The target is an FAD-binding domain-containing protein from the Terrabacteria group.

Target sequence: MRDVGLKRGRLYELMHGGRGLLLDQTGRLSVAGWADRVDHVVDESRELDVPAVLLRPDGHVAWVGEDQQDLRVLLPKWFGAAVS

Starting antibody Fv, numbered sequentially along each chain: VH: EVQLVESGAEVKKPGASVKVSCKASGYTYGLYAIHWVRQAPGQRLEWMGWIVLDFGYTKYSQKFQDRVTITRDTSASTAYMELSSLRSEDTAIYYCARGIVFSLDPDPSEEELRAEYWGQGTLVTVSS VL: QSALTQPASVSGSPGQSITISCTGTSSYVGDLDDVSWFQQHPGKAPKLMLYDVSKRPSGVSSRFSGSKSGNTASLTISGLQAEDEADYYCSSHRNWRNIVFGGGTKLTVL

Predicted structure:
């Protein structure tokens, strides 16, 4: 996966080993329940033309969208059950 | 070389629907959005909506959202635009265009990241 | 109803420079940092001439340049040639919410 430029640096600089990353250009999404496994970055990119993208720890794209409920349905597939 | 090939011209009656296809071919990098843009004779370009091929995320222009459906077949690298309840003012050339959302190639050139490709256009004529 | 306003027409003579403006209206949301410019000859698909205000794709002549100031982006064509006669559209294509096209400008080379 190519390193995407953000206002706060390069995308790969924000990825941490073993964790997912939600890059959220809307500021309206939440990873509550998965914050122990998924970092949430609210930022903008000139190289990213979608509202949000969820990356797996290996850097592959798991989801593209903007709907919180769609994201909540998808998160357990890659990251397991929510922390209740 | 990336190419977008659209389906052939269509002649339709008012009230019918039309479905235009857009097949992307050639070597490509990254995730892709396919946009649909139309142009009536002598008129400006109008954006209708877009789809991210691999994930099916769609966004529609407010003007068209009640009549347009954009879908895809990822195994065929093809996007479709269906416009329903056709009227004579829907007579236009319908273009698809592709932009890169992400590059999956570890070392793509900046040129490839910003390359934008257009289909040849599909003339849809709505007449009684 | 475009959120981006362009003049309807512009003309120039061979060898001159001309500028086409693209101004955000009150309904435009953004800073014009993602403006693209498209050239369209009759009967042809649009061709991308500039992106991100001033960047040229491979194969586009350096006679095409772009800038912005305040709420207006500009396309400048220097050394005007007959083949530059076409319609020109600005757009905001980086807006993950919607794409917006300007109304288009017909360039006539006299």
């Amino acid at each position: 996966m190519r390193d995407v430029g953000l206002k706060r640096g390069r995308l790969y600089e924000l990825m941490h080993g073993g964790r997912g990353l939600l890059l959220d250009q809307t500021g309206r999404l939440s990873v509550a329940g998965w914050a122990d496994r998924v970092d949430h970055v609210v930022d903008e990119s000139r190289e990213l033309d979608v509202p949000a993208v969820l990356l797996r720890p290996d850097g592959h794209v798991a989801w593209v969208g903007e709907d919180q409920q769609d994201l909540r349905v998808l998160l357990p597939k890659w990251f397991g059950a929510a922390v209740s | 070389e990336v190419q977008l090939v659209e389906s052939g011209a269509e002649v339709k009656k008012p009230g019918a629907s039309v479905k235009v296809s857009c097949k992307a071919s050639g070597y490509t990098y990254g995730l892709y959005a396919i946009h649909w843009v139309r142009q009536a004779p002598g008129q400006r370009l109008e954006w209708m909506g877009w789809i991210v091929l691999d994930f099916g995320y769609t966004k529609y222009s407010q003007k068209f959202q009640d009549r347009v459906t954009i879908t895809r077949d990822t195994s065929a690298s093809t996007a479709y635009m269906e416009l329903s309840s056709l009227r004579s003012e829907d007579t236009a050339i319908y273009y698809c265009a592709r932009g890169i959302v992400f590059s999956l190639d570890p070392d793509p050139s900046e040129e490839e990241l910003r390359a934008e490709y257009w289909g040849q256009g599909t003339l849809v004529t709505v007449s009684s | 109803q475009s959120a981006l306003t362009q003049p309807a027409s512009v003309s120039g003579s061979p060898g001159q420079s001309i500028t086409i403006s693209c101004t955000g209206t009150s309904s435009y949301v953004g800073d014009l940092d993602d403006v693209s410019w498209f050239q369209q000859h009759p009967g042809k698909a649009p061709k991308l001439m500039l992106y991100d205000v001033s960047k040229r794709p491979s194969g586009v002549s350096s006679r095409f340049s772009g800038s912005k100031s305040g709420n207006t982006a500009s396309l400048t064509i220097s050394g005007l040639q007959a083949e530059d006669e076409a319609d020109y559209y600005c757009s905001s294509h980086r807006n993950w919410r919607n794409i917006v096209f300007g109304g288009g400008t017909k360039l006539t080379v006299l």

Binding has not been measured; all structures and effects described here come from a structure prediction model.

The first candidate carries VH L31->V/Y57->S/L104->F/P108->E. VH L31 rests on target V61, while VH Y57 lies across target P51, V64, G65 and E66 and hydrogen-bonds to E66. The other two positions make little contact. Predicted binding is reduced. VH F104 reaches target M1 and V61, but VH V31 only grazes target V64, and VH S57 offers just a hydrogen bond to that residue's backbone. Losing the tyrosine's broad surface may outweigh the gains.

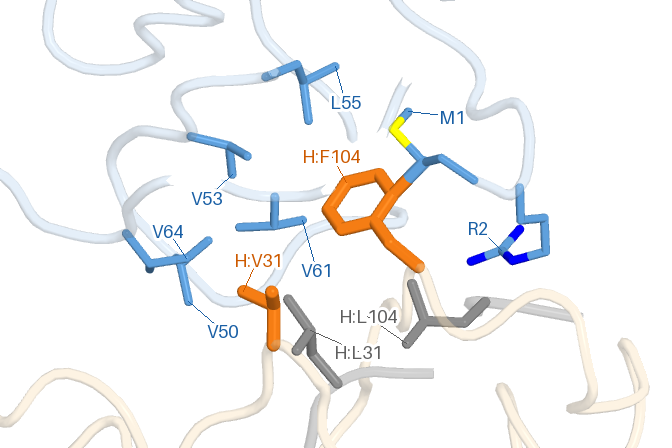
VH L104->F/L31->V near target M1, V61 and V64, with old side chains gray, new ones orange and target residues blue. Each close-up shows one of several predicted models, with close polar atoms joined by dashes; the text goes by what most predictions agree on, which may be fewer bonds.

The next candidate, again made from the starting design, pairs VH W50->R with VL W96->L. The VH tryptophan contacts target V50, and the VL tryptophan covers target Q25, T26, D49, V50 and P51. The predicted effect is strongly negative, and the model cannot place the antibody reliably. This patch probably needs at least one of these large rings.

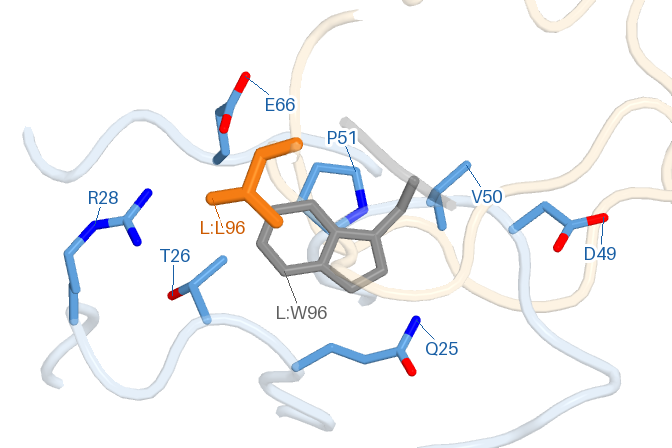
VL W96->L, overlaid on the earlier pose, near target Q25, T26 and D49 to P51.

VH F102->L/D107->N is combined with VL H93->Y/I99->W. VH F102 sits among the hydrophobic target residues V4, L11, L48 and V61, VL H93 brushes target D49, and the others lack stable contacts. Predicted binding is essentially unchanged, and the working design stays. In a shifted pose, VH L102 meets target L48 and V53, and VL Y93 leans on target D49. Leucine seems able to supply some of the same nonpolar contact.

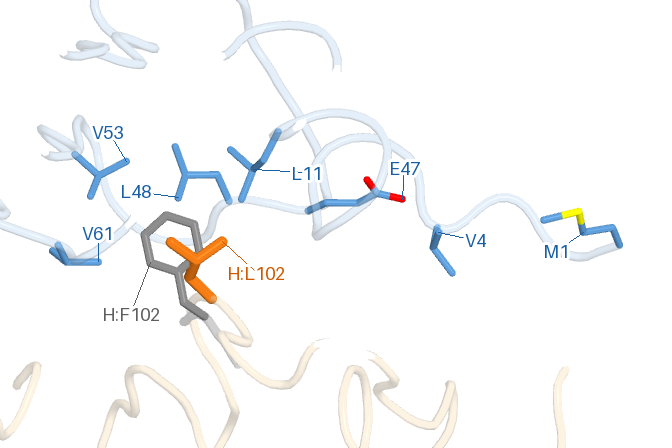
VH F102->L among target V4, L11, L48, V53 and V61.

VH L31->F/F55->M/Y57->A/K59->G alters the residues facing target V61 to E66. Alongside VH L31 and Y57, VH F55 covers target V61 to V64, and VH K59 forms a salt bridge with target E66. By the model, this candidate is far less likely to bind. No dependable pose emerges, plausibly because two rings and a complementary charge disappear together.

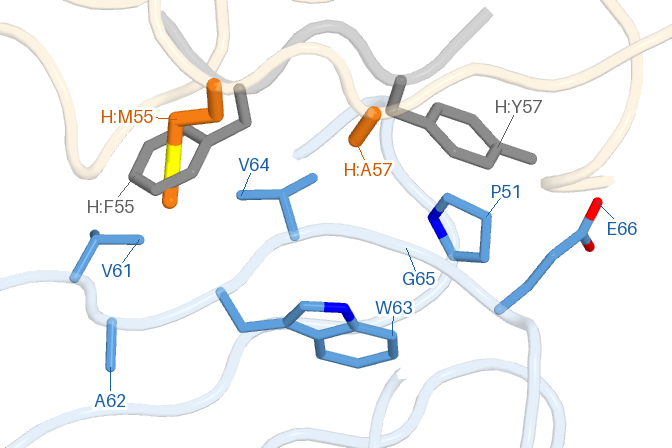
VH F55->M/Y57->A beside target P51 and V61 to E66.

Another candidate joins VH F55->L to VL R94->W. The phenylalanine lies along target V61 to V64, and the arginine touches target R46 despite their like charges. The candidate underperforms in silico, and its placement is uncertain. Leucine may cover the target strand less well than a flat ring, although the bulky new tryptophan could also be responsible.

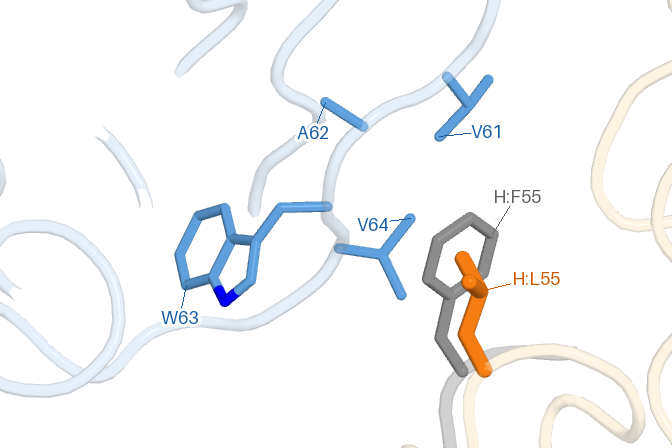
VH F55->L beside target V61, A62, W63 and V64.

Next come VH F102->L/P108->Y and VL D33->N/W96->I. VH F102 occupies the hydrophobic patch, VH P108 grazes target R2, VL D33 forms a salt bridge with target R46, and VL W96 spans the target loops around T26 and V50. The predicted effect is negative. The antibody moves, VH L102 and VL N33 make only glancing contacts, and VL I96 retains only target D49. Loss of the tryptophan is a likely contributor, since isoleucine cannot span the same surface.

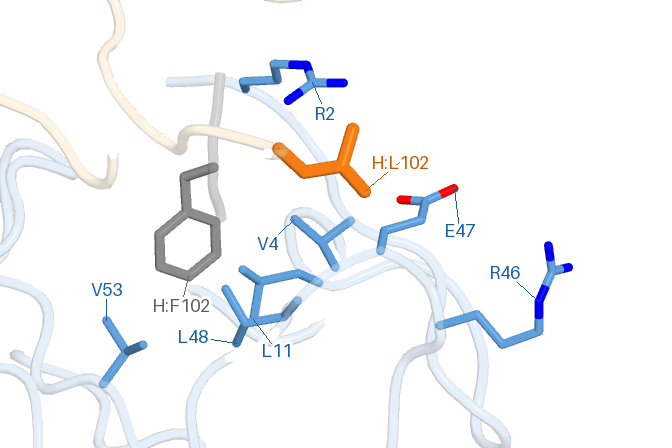
VH F102->L near target R2, E47 and L48.

VH F102->L/R114->Y is tried with VL D33->N/D34->F. Besides the hydrophobic contacts of VH F102, this involves two links to target R46: the VL D33 salt bridge and a hydrogen bond from VH R114 to its backbone. VL D34 has no regular partner. The predicted effect is about neutral. Both links go, but VL F34 settles against target R46, perhaps compensating, and VH L102 keeps target L48. Because VH L102 and VL N33 are tolerated here, suspicion in the previous candidate falls further on VL W96->I.

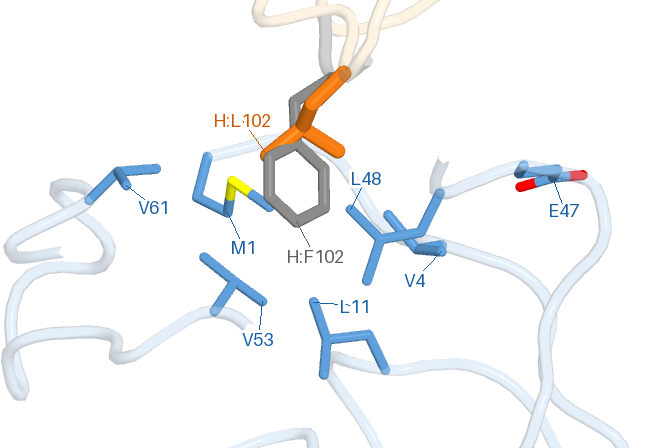
VH F102->L with target L11, L48, V53 and V61.

The following candidate has VH L31->W/I100->V and VL D33->N/R94->H. Beforehand, VH L31 contacts target V61, VH I100 skims target D49, and both VL residues meet target R46. It performs on a par with the working design in silico. The pose moves, with VH W31 reaching target L48 as well as V61, while both VL positions let go. New contacts around target M1 and R2 may offset the losses.

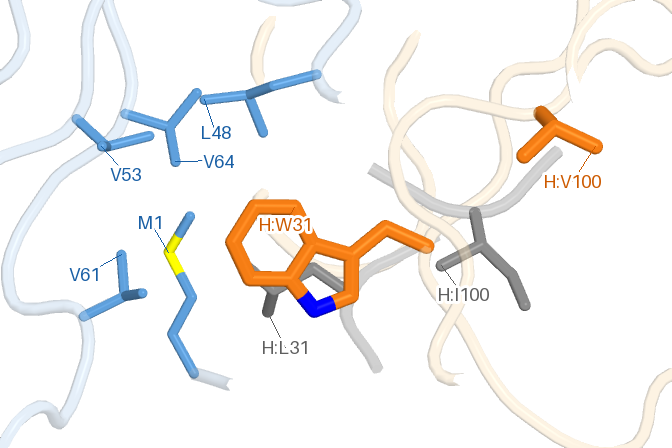
VH L31->W/I100->V near target M1, L48 and V61.

VH F55->T/Y57->F changes only the two aromatic residues lying along target V61 to E66. Predicted binding is reduced, and the model settles on no clear pose. Threonine offers much less nonpolar surface, and phenylalanine lacks the tyrosine hydroxyl that can bond to target E66. Either loss could account for the result.

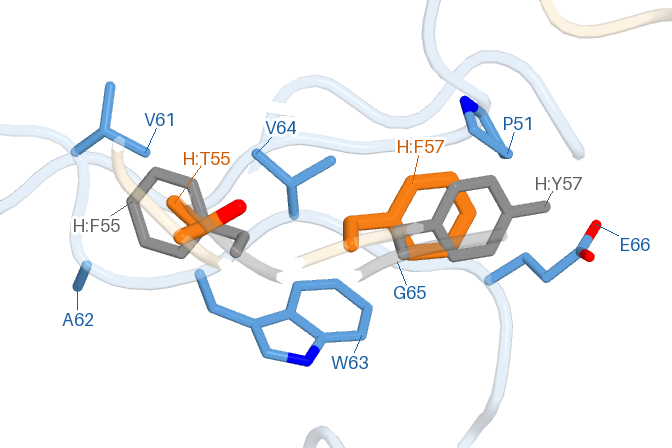
VH F55->T/Y57->F alongside target P51 and V61 to E66.

In VH F55->I/Y57->L/I100->Y/S103->Y, the same pair changes along with VH I100, which lightly touches target D49, and VH S103, which has no lasting contact. This candidate underperforms by a wide margin in silico. There is no reliable pose to interpret, but the result suggests that hydrophobicity alone may not replace the two rings. The added tyrosines could also crowd the interface.

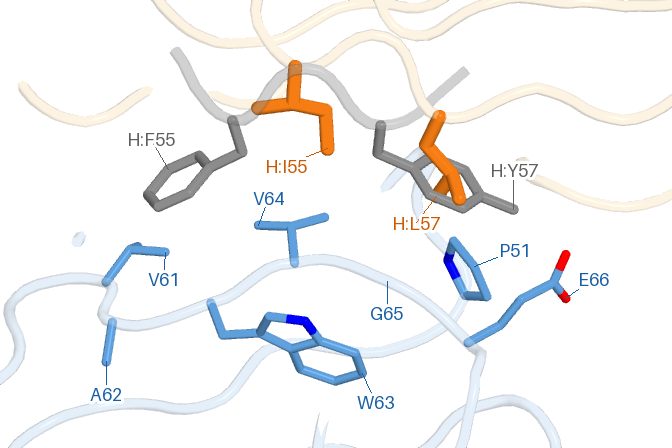
VH F55->I/Y57->L facing target P51 and V61 to E66.

VH L31->M/S103->Q replaces the leucine on target V61 and the unengaged serine. By the model, binding is about as likely as before, so the starting sequence remains the working design. VH M31 rests on target V64, and VH Q103 brushes target V4 and L6. One modest hydrophobic contact appears to substitute for another.

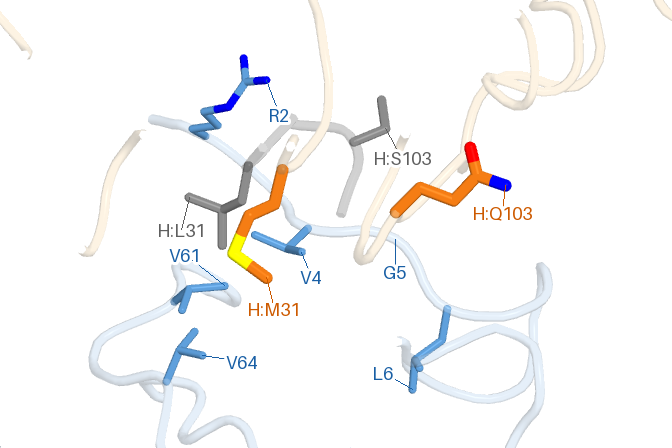
VH L31->M/S103->Q near target V4, L6, V61 and V64.

VH P106->L/L113->G changes two CDR-H3 residues, neither in stable contact with the target. Predicted binding is improved, and this becomes the working design. VH L106 only grazes target R10, and VH G113 has no steady partner. The pose shifts, however: the VH G30 backbone hydrogen-bonds to target R2, VH D54 meets the same arginine, and VH L31 contacts target V4. Removing a proline and adding a glycine both loosen a backbone, so the benefit may arise indirectly through loop shape.

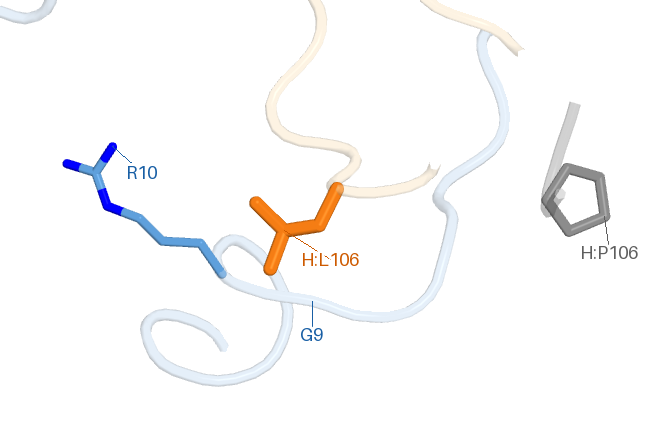
VH P106->L near target G9 and R10, with the previous binder overlaid on the new pose.

On this new background comes VH D54->Y/S103->N. VH D54 now forms a salt bridge with target R2, and VH S103 shares a backbone hydrogen bond with target E47. The predicted effect is negative. As the pose changes, VH Y54 loses contact and VH N103 merely skims target R2. The lost charge pair and backbone bond may have helped to hold this arrangement.

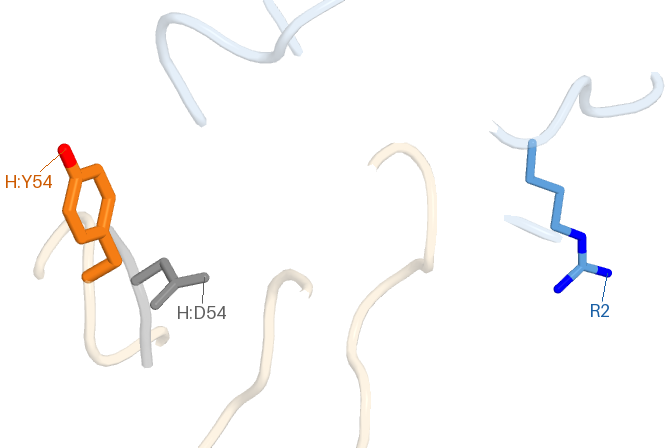
VH D54->Y and target R2.

VH Y29->F/G30->Q alters CDR-H1, where the tyrosine lies against target K7 and hydrogen-bonds to its backbone, and the glycine backbone bonds to target R2. The model rates this candidate less likely to bind. Neither new residue holds a contact in the shifted pose, and the VH D54 salt bridge also goes. The missing hydroxyl or the new side chain in place of glycine could dislodge the loop.

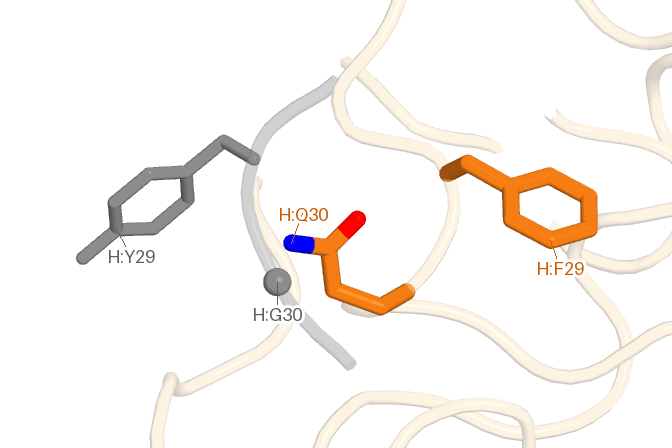
VH Y29->F/G30->Q, with the previous binder overlaid on the new pose and no target residue near enough to draw.

VH D54->L/F102->I replaces the partner of target R2 and the ring that now sits among target L23, L48, V53 and L55. Predicted binding is reduced. The antibody shifts, VH L54 finds no stable partner, and VH I102 keeps only target L48 and V53. Both the lost charge and the shorter reach into the hydrophobic patch are plausible causes.

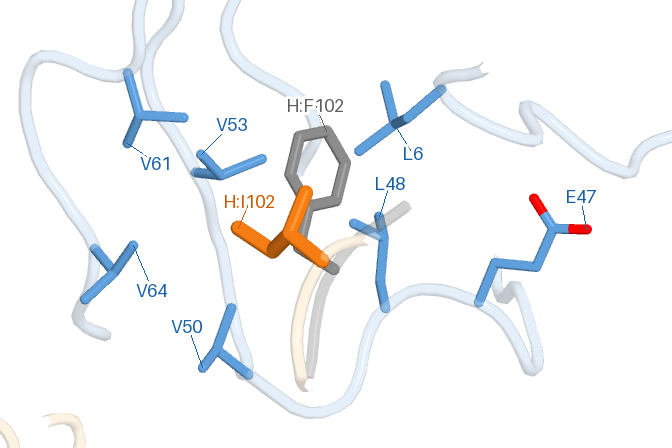
VH F102->I near target L48, V50, V53 and V61.

With VH Y29->G/L31->G, the side chains touching target K7 and V4 are removed. A large negative effect is predicted. Neither glycine engages the target, the pose moves, and neighboring contacts with target R2 vanish. Together with VH G30, the changes create a run of glycines that is probably too flexible and offers too little surface.

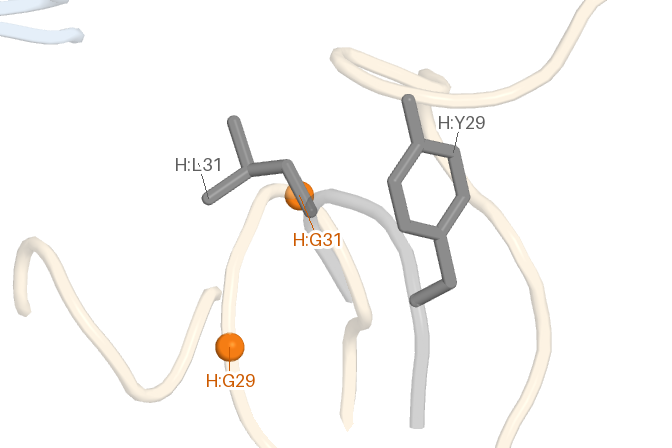
VH Y29->G/L31->G, with the earlier binder superimposed on the new pose and no target residue within drawing range.

VH G30->I is paired with VL H93->N. The glycine backbone bonds to target R2, while the histidine lies against target D49 and hydrogen-bonds to it. In silico, the pair underperforms. In the altered pose VH I30 is disengaged, and VL N93 scarcely reaches target D49. A branched residue may distort CDR-H1, and asparagine may be too short to replace histidine.

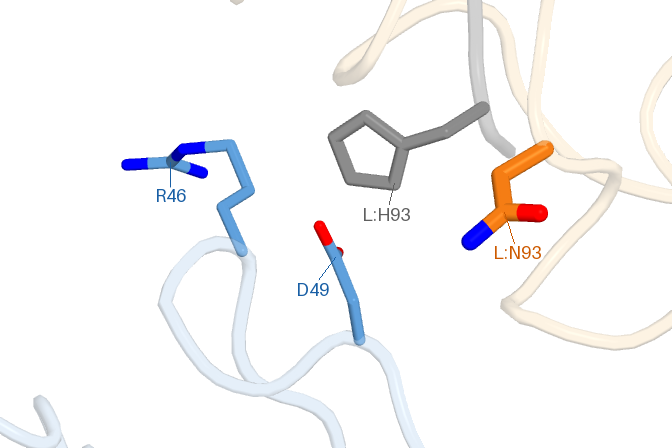
VL H93->N near target R46 and D49.

VH P108->I/G113->L, which restores the original leucine, is combined with VL N95->R/N98->D. Of the old residues, only VL N95 has even light contact, with target E44, R46 and D49. This candidate outperforms the working design in silico and replaces it. In a new pose, VH L113 lies against target R8, and the backbones of VH I108 and D105 hydrogen-bond to that arginine. VH F102 gains target L11, and VH L104 gains target G59. These contacts apparently outweigh those lost at target R2 and V4, as well as the like charge that VL R95 brings near target R46, but no single change can be credited.

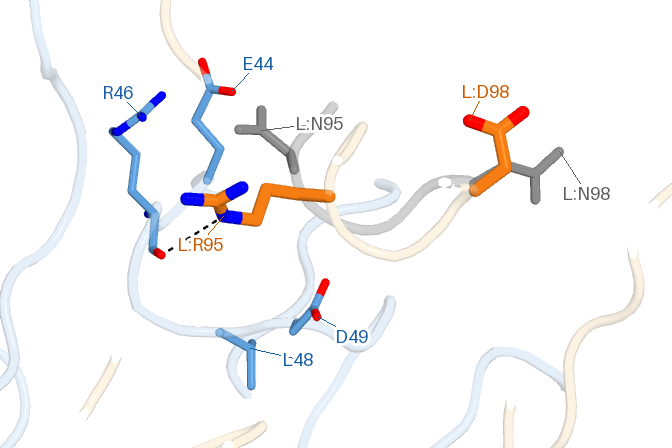
VL N95->R/N98->D near target E44, R46 and D49.

This last candidate is the best overall, carrying VH P106->L/P108->I and VL N95->R/N98->D relative to the start. Its predicted binding is greatly improved, although confidence in the modelled interface is only moderate.

Final design: VH: EVQLVESGAEVKKPGASVKVSCKASGYTYGLYAIHWVRQAPGQRLEWMGWIVLDFGYTKYSQKFQDRVTITRDTSASTAYMELSSLRSEDTAIYYCARGIVFSLDLDISEEELRAEYWGQGTLVTVSS VL: QSALTQPASVSGSPGQSITISCTGTSSYVGDLDDVSWFQQHPGKAPKLMLYDVSKRPSGVSSRFSGSKSGNTASLTISGLQAEDEADYYCSSHRRWRDIVFGGGTKLTVL

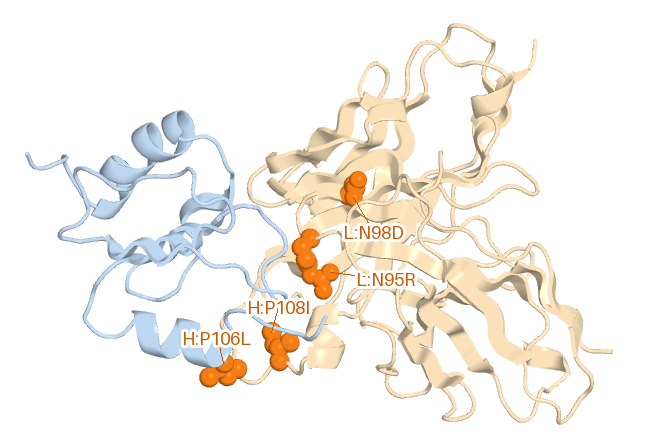
The final complex, with the target pale blue, the binder pale orange and side chains that differ from the start as orange spheres.

The predictions favor an aromatic core against this target. VH F55 and Y57 cover target V61 to E66, with VH Y57 and K59 supplying a hydrogen bond and a positive charge for target E66. VH W50 and VL W96 cover the region around target V50. VH position 102 suits a hydrophobic side chain facing target L11, L48, V53, L55 and V61; phenylalanine reaches furthest, though leucine is tolerated in some combinations.

Around that core, the model favors hydrogen bonds to target D49, including one from VL H93, and a CDR-H3 that meets target R8 with backbone hydrogen bonds and the leucines VH L106 and L113. VH position 31 accepts large hydrophobic residues, and the contacts with target R2 and R46 appear exchangeable when others take their place. The changes to avoid, all judged in combinations, are replacing the core aromatics at VH 50, 55 and 57 or VL 96, and stripping CDR-H1 down to glycines.